Engineer: The target is a bacterial DUF2249 domain-containing protein, or possibly one domain of it. The site covers two helical stretches and neighbouring loops, and the binder is a nanobody, numbered sequentially rather than by an antibody scheme.

The target sequence: MTLAEIVVDGRGLEHPEPLERVLAALDELQPGQQLRFLIHRQPYPLYDILHRHHYRYKVTEVTDGNFEILISPP

The starting nanobody: QVQLVESGGGMVQPGGSLRLSCAASGFNIRFSDMSWVRRAPGKGPEWVSTISLLRGTKSYADSVKGRFTISRDNAKNTLYLQMNSLKPEDTALYYCTADVLLSLFPDDGLFLYWGQGTQVTVSS

Structure prediction before any mutation:
């Protein structure tokens, strides 16, 4: 049983909107909650930001060439 | 075109106060880690303070803790440094910096920008 997760679907949006949406959602992320980010390309700048701010994340390439990044609070 | 423009510097006596501003354009400061860095005469850059893009967490160099306060106004896209209890050793050119998220073909990235600086002089 997962805790309620926040989903940010950035597929089909023009830059910088997908990354801005996920960054805004991170401020609302609570202990024990995860954020799932969906995007059509590697969001490399996001990984640098997450590392600098001590977030944990897992990257999965899904079958249609999309990326799914599962983000947990520090 | 990303731009950072500092203002608010000047001459003050020891113990005085100044408030620096950094007007940003070409990006949204809400989504940037932003810092103040200073350069005293004949010295290299010294980090002063940072405000985080996440939750607005603030950090300070030990030499300024308790005297300086970093803040931002997202509606005005402007970063501030309130400087109190100024000392002669605070004399420096103060720069605003930002790590800006840009999407440029073929690469996305974080790019570091600096303003031109504003001079603070603390002397009797």
């Amino acid at each position: 049983m997962t805790l309620a997760e926040i989903v940010v679907d950035g597929r089909g949006l023009e830059h910088p909107e997908p990354l801005e949406r996920v960054l805004a959602a991170l401020d609302e992320l609570q202990p024990g909650q995860q954020l799932r980010f969906l995007i059509h390309r590697q969001p490399y700048p996001l990984y640098d930001i997450l590392h600098r701010h001590h977030y944990r994340y897992k990257v999965t390439e899904v079958t249609d060439g999309n990326f799914e990044i599962l983000i947990s609070p520090p | 075109q990303v731009q950072l423009v500092e203002s608010g510097g000047g001459m003050v006596q020891p113990g005085g106060s100044l408030r620096l501003s950094c007007a940003a354009s070409g990006f949204n400061i809400r989504f940037s880690d932003m810092s103040w860095v200073r350069r005293a005469p004949g010295k290299g850059p010294e980090w002063v303070s940072t405000i985080s893009l996440l939750r607005g967490t603030k950090s300070y160099a030990d030499s300024v803790k308790g005297r300086f306060t970093i803040s931002r106004d997202n509606a005005k896209n402007t970063l501030y440094l309130q400087m109190n209890s100024l000392k002669p050793e605070d004399t420096a050119l103060y720069y605003c910096t930002a790590d800006v998220l840009l999407s440029l073909f073929p690469d996305d990235g974080l790019f570091l920008y600096w303003g031109q600086g504003t001079q603070v002089t603390v002397s009797s």

Analyst: Every structure and effect on binding here comes from computation, not experiment. Replacements are always in the binder, and the residues they touch belong to the target.

Engineer: The first mutant combines K58->T in CDR2 with D99->I, L101->Y and D107->P in CDR3. D99 forms a salt bridge with target R52, L101 rests on L19 and P45, and the others lack steady contacts. Should we consider it a downgrade?

Analyst: Yes, a predicted downgrade. Y101 hydrogen-bonds to target D48 and R52, but the salt bridge and the binder's D33 bond to H53 disappear. Those losses may outweigh the gains, though no single replacement can be blamed.

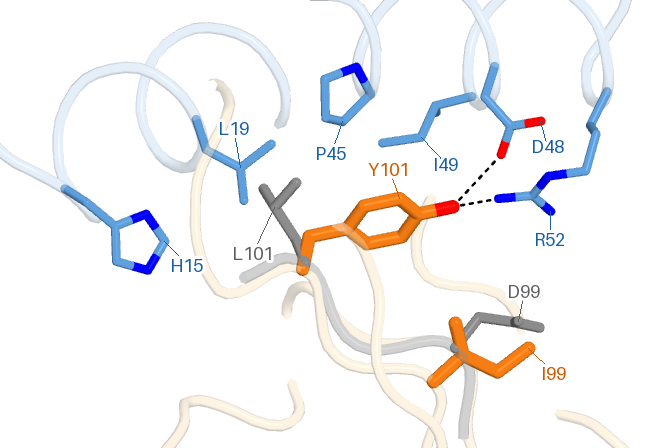
L101->Y and D99->I near target L19, P45, D48 and R52, with old side chains gray, new ones orange and target residues blue. Here and below, any dashes link polar atoms that lie close in one sampled model; the text follows the consensus of the predictions, so the two can differ.

Engineer: Gain, loss or no change from L101->V alone, shortening the side chain on target L19 and P45?

Analyst: A predicted gain, and the new baseline. V101 keeps both contacts and adds packing and a backbone hydrogen bond with target H15. Binder L104 also engages H15, P18 and L19, so the smaller residue probably lets CDR3 settle closer.

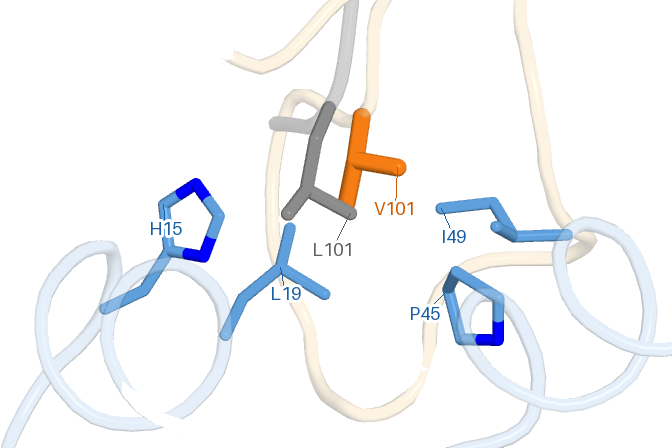
L101->V beside target H15, L19, P45 and I49.

Engineer: In CDR2, L53 lies against target L23 and I49. True or false: L53->D would boost affinity.

Analyst: False; predicted affinity falls sharply, and no reliable binding arrangement emerges. Burying a charge against those hydrophobic residues is probably too costly.

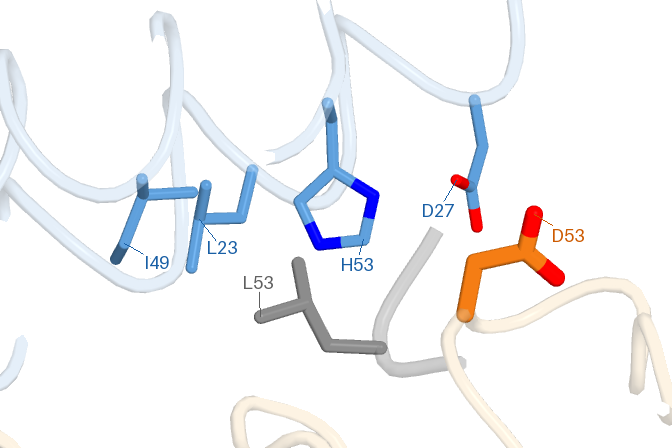
L53->D laid onto the earlier design's pose, near target L23, D27, I49 and H53.

Engineer: Characterise the combined effect of R30->L, F31->Y, L53->Y and S103->T. In CDR1, R30 pairs with target D27 and F31 covers E20, L23 and A24. L53 meets L23 and I49, while S103 grazes H15 and P45.

Analyst: Very unfavourable: modelled binding suffers badly, and the binder cannot be placed with confidence. The tyrosines may crowd the surface around target L23, but the four effects cannot be separated.

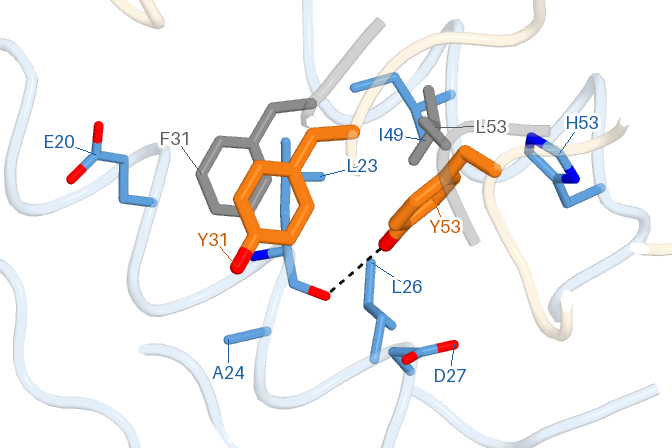
L53->Y and F31->Y near target E20, L23, A24 and I49.

Engineer: G109 in CDR3 just brushes target P45 and D48. Is G109->I a step down from the baseline?

Analyst: Yes, a computed step down. I109 only skims P45, while binder D33 loses a salt bridge to R52 and binder L104 loses its H15 bond and P18 contact. The branched side chain may distort the loop.

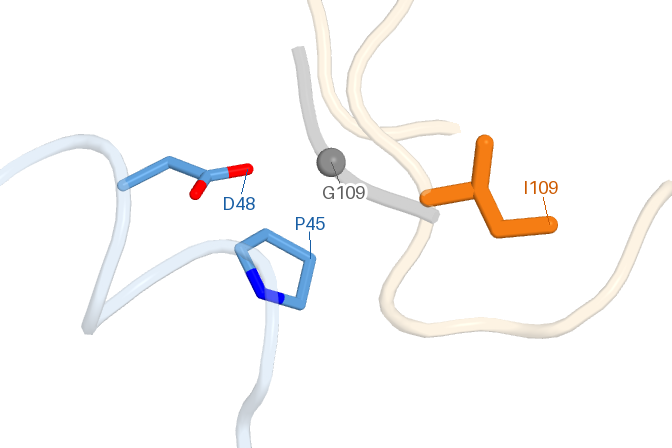
G109->I beside target P45 and D48.

Engineer: P106, also in CDR3, has no steady partner. Does P106->E bring a gain, a loss or no change?

Analyst: A predicted gain, so it is carried forward. E106 hardly reaches target Y44 and P45, but binder L104 gains a backbone-to-backbone hydrogen bond with Y44. Removing the rigid proline plausibly frees the loop to make it.

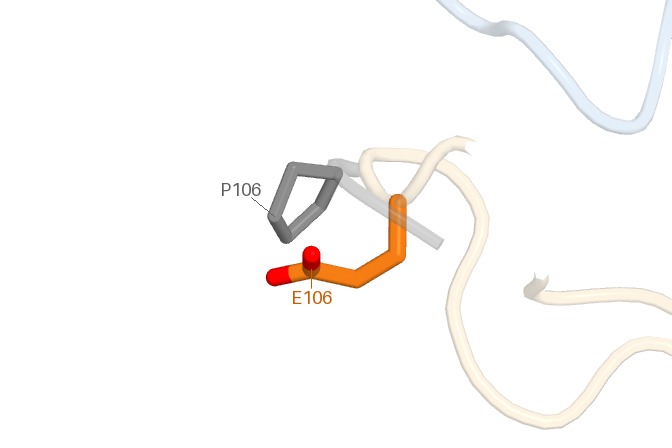
P106->E, with no target residue close enough to be drawn.

Engineer: The backbone of L102 in CDR3 hydrogen-bonds to target H15. True or false: L102->F would raise affinity.

Analyst: False; computed affinity drops steeply. That bond survives, but binder V101 loses its hold on H15 and binder F31 leaves A24. Despite some new contacts elsewhere, the ring seems to unsettle the fit.

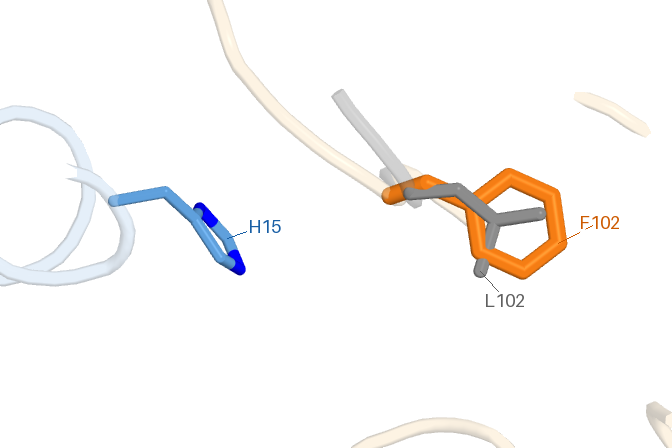
L102->F beside target H15.

Engineer: How would you characterise T57->R, D99->E, S103->N and L104->F together? T57 in CDR2 has no steady contact, D99 pairs with target R52, and S103 grazes H15 and P45. L104 nestles among H15, P18, L19 and P43, with backbone bonds to H15 and Y44.

Analyst: Neutral: predicted binding is about the same, and the baseline stays. E99 keeps the salt bridge, while F104 adds target F37 and L46 but loses the Y44 bond. These changes may cancel.

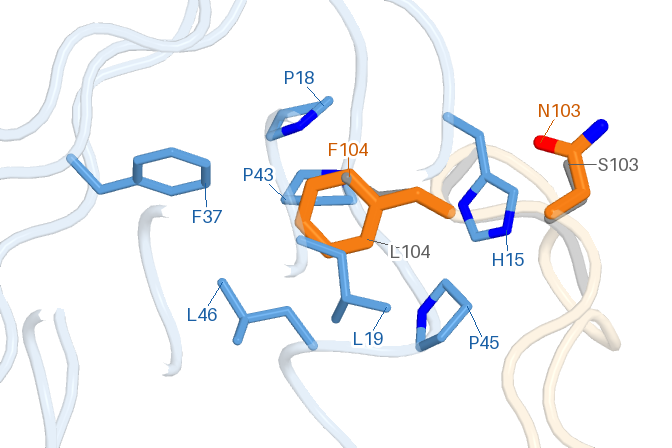
L104->F and S103->N among target H15, P18, L19, F37, P43 and L46.

Engineer: Back at the leucine on target L23 and I49, does L53->N count as a downgrade?

Analyst: Yes, a predicted downgrade. N53 trades that packing for a hydrogen bond to target H53. The penalty is milder than with aspartate, suggesting that polarity is costly here and negative charge more so.

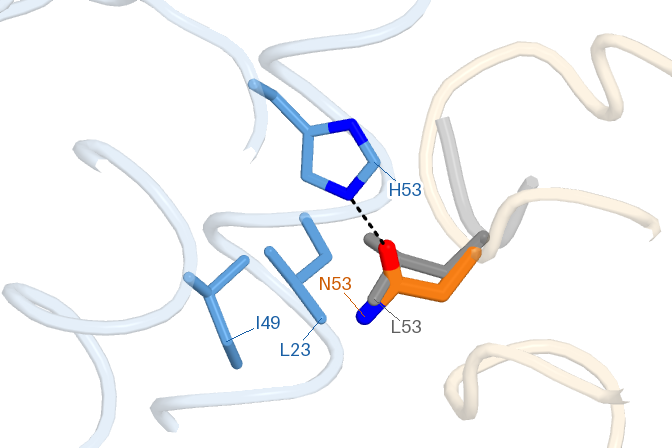
L53->N near target L23, I49 and H53.

Engineer: Next come F31->S, D33->E, V101->D and L102->M. F31 covers target E20, L23 and A24, D33 holds R52 and H53, V101 sits on H15, L19 and P45, and L102 bonds to H15. Gain, loss or no change?

Analyst: A large predicted loss, with no trustworthy model of the complex. Removing an aromatic ring and putting charge on a hydrophobic patch are both plausible causes, but neither is isolated.

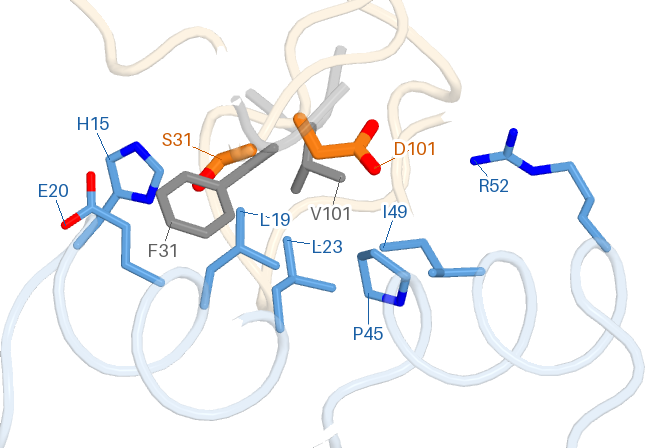
V101->D and F31->S near target H15, L19, E20, L23 and P45.

Engineer: D33 in CDR1 has a salt bridge to target R52 and a hydrogen bond to H53. True or false: D33->H alone would strengthen binding.

Analyst: False; expected affinity goes far down. H33 loses both interactions and makes only glancing contact with R52. A bulkier, mostly neutral ring apparently cannot stand in for the carboxylate.

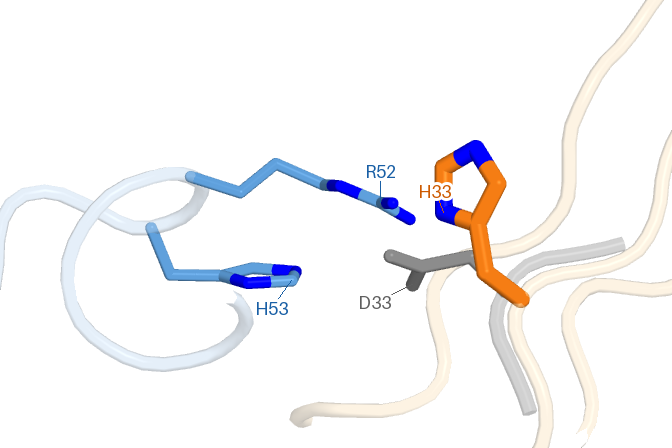
D33->H beside target R52 and H53.

Engineer: Characterise S103->N, D107->P, G109->S and L110->Y, all in CDR3. D107 rests on target Y44. The other three brush P45, with S103 also near H15 and L110 near D48 and R52.

Analyst: Favourable: modelled binding improves, and all four enter the baseline. Y110 lies across target D48, I49 and R52 and hydrogen-bonds to R52. P107 stays on Y44, and binder L104 adds L46. The tyrosine offers the most visible explanation, though the credit belongs to the group.

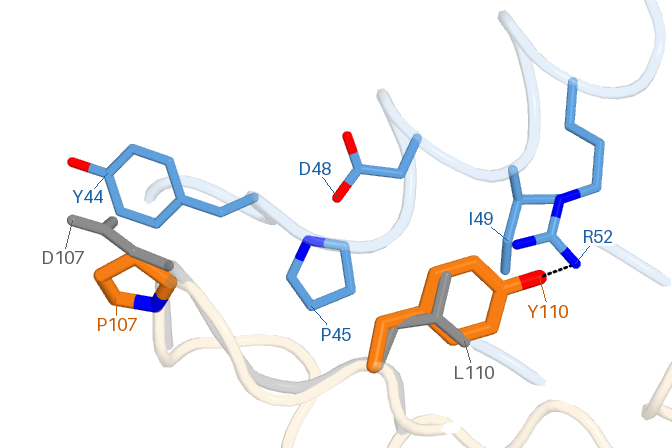
L110->Y and D107->P near target Y44, P45, D48, I49 and R52.

Engineer: V101 contacts target H15, L19 and P45. Should V101->P be considered a downgrade?

Analyst: Yes, as predicted here. P101 keeps L19 and the backbone bond to H15 but stops packing against H15 and P45, and binder L104 loses L46. Proline's ring probably fills this space less well than valine.

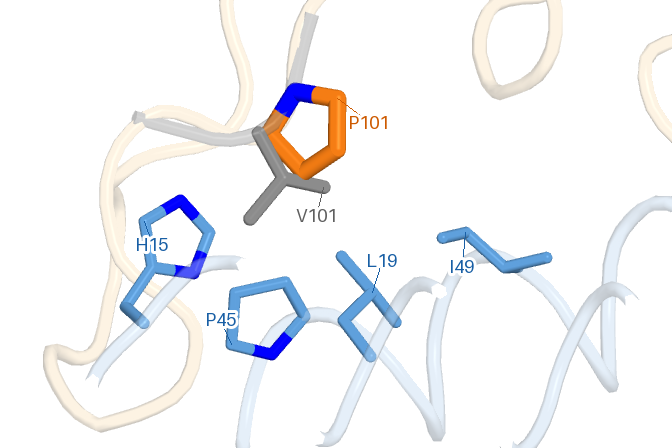
V101->P beside target H15, L19, P45 and I49.

Engineer: R55 in CDR2 leans on target D27, bonds to it through its own backbone, and also bonds to the backbones of D27 and L29. Gain, loss or no change from R55->L?

Analyst: Essentially no predicted change, so R55 stays. L55 keeps the packing and its own backbone bond. The lost bonds seem to add little, perhaps because water can replace them.

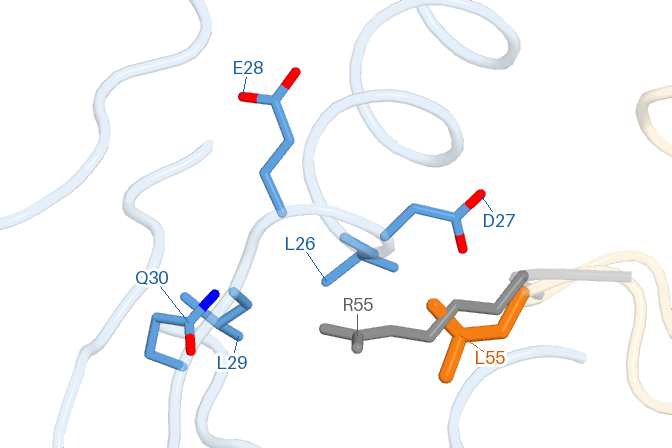
R55->L near target L26, D27, E28 and L29.

Engineer: Consider L53->F, N103->S, E106->P and P107->D. In this baseline, L53 touches target L23, N103 grazes H15 and P45, E106 forms a salt bridge with R41, and P107 rests on Y44. True or false: affinity would rise.

Analyst: False; predicted affinity falls a long way. F53 reaches target L23, I49 and H53, but the R41 bridge goes, as do binder D33's bridge to R52 and binder V101's bond to H15. Extra bulk at 53 and the returning proline could both contribute.

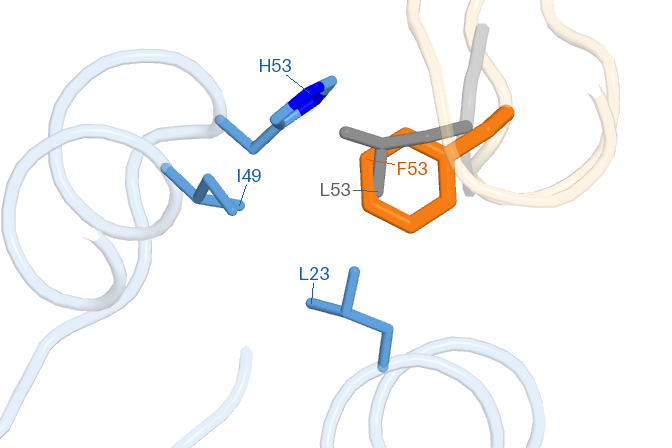
L53->F near target L23, I49 and H53.

Engineer: What is the effect of D99->I, V101->Y, N103->S and Y110->L? D99 pairs with target R52, V101 covers H15, L19 and P45, N103 skims H15 and P45, and Y110 spans D48, I49 and R52.

Analyst: Unfavourable: computed binding suffers. Y101 bonds to target D48 and R52, but I99 has no steady partner, L110 scarcely reaches D48, and binder D33 loses H53. As in the first mutant, tyrosine's new bonds apparently fail to offset the losses.

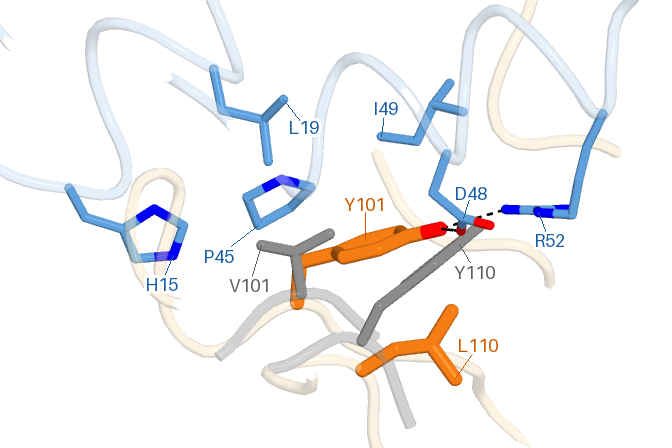
V101->Y and Y110->L near target L19, P45, D48, I49 and R52.

Engineer: E106->L replaces the salt-bridge partner of target R41. Is that a downgrade?

Analyst: No, essentially a lateral move in the prediction, and E106 stays. L106 merely brushes target Y44 and P45, and the bridge is gone. This suggests the earlier gain owes more to removing proline than to adding charge.

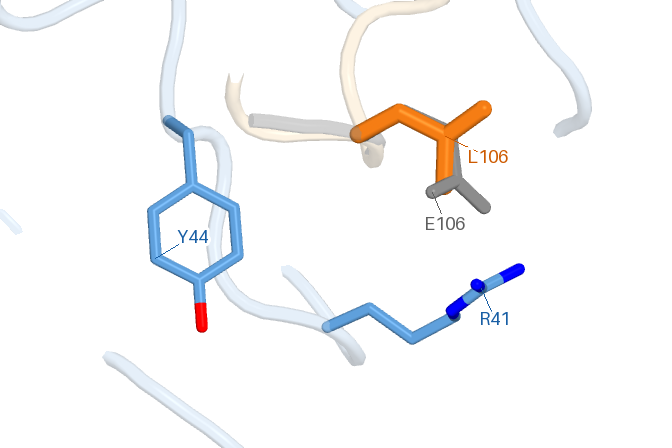
E106->L near target R41 and Y44.

Engineer: Take D99->I, V101->P, N103->S and E106->V. D99 and E106 pair with target R52 and R41 respectively, V101 covers H15, L19 and P45, and N103 grazes H15 and P45. Gain, loss or no change?

Analyst: A large predicted loss. Both salt bridges vanish, along with the backbone bonds from binder L102 to H15 and binder L104 to Y44. Binder D108 also approaches the like-charged target D48. The drop exceeds that of V101->P alone, so the other replacements probably add to the damage.

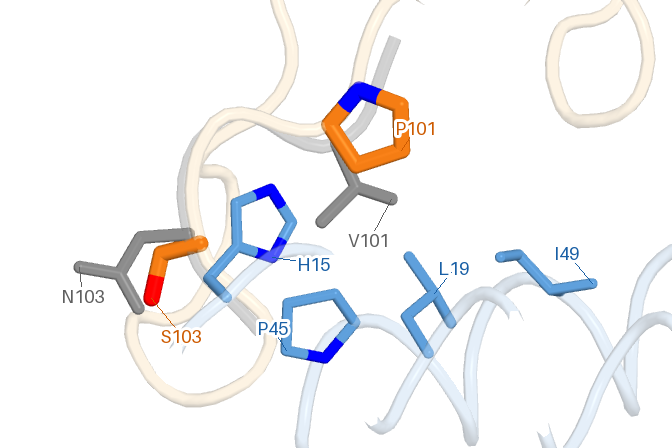
V101->P and N103->S near target H15, L19, P45 and I49.

Engineer: Which design is best overall?

Analyst: The one carrying L101->V, S103->N, P106->E, D107->P, G109->S and L110->Y. It is predicted to bind far better than the start, with a confidently modelled interface.

Its sequence: QVQLVESGGGMVQPGGSLRLSCAASGFNIRFSDMSWVRRAPGKGPEWVSTISLLRGTKSYADSVKGRFTISRDNAKNTLYLQMNSLKPEDTALYYCTADVVLNLFEPDSYFLYWGQGTQVTVSS

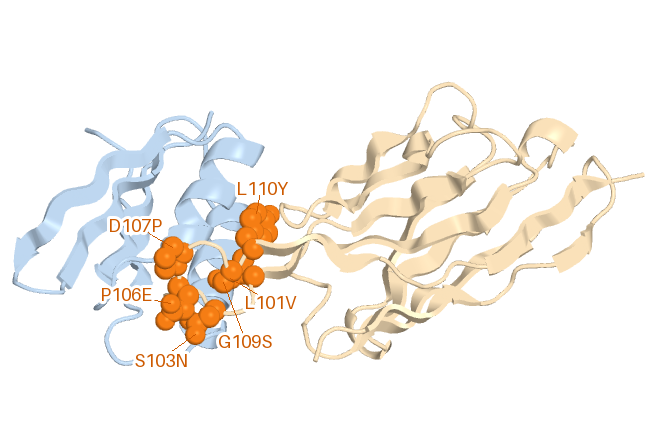
The whole final complex, with the target pale blue, the binder pale orange and side chains that differ from the start as orange spheres.

Engineer: What does this target want from a binder?

Analyst: The predictions favour hydrophobic cover around target L23 and L26, supplied by binder F31, L53 and L54, with leucine the best residue tried at 53. Around target R52 and H53, they favour aspartate at binder position 33. An acid at 99 and tyrosine at 110 also look useful, though that evidence comes from combined replacements.

In CDR3, they favour a compact valine at 101, leucine at 102 and a sizeable hydrophobic residue at 104, with the backbone positioned to bond to target H15 and Y44. Binder positions 55 and 106 tolerate leucine in place of their charged side chains. The predictions argue against polar residues at 53, histidine at 33, proline at 101 or 106, phenylalanine at 102 and isoleucine at 109.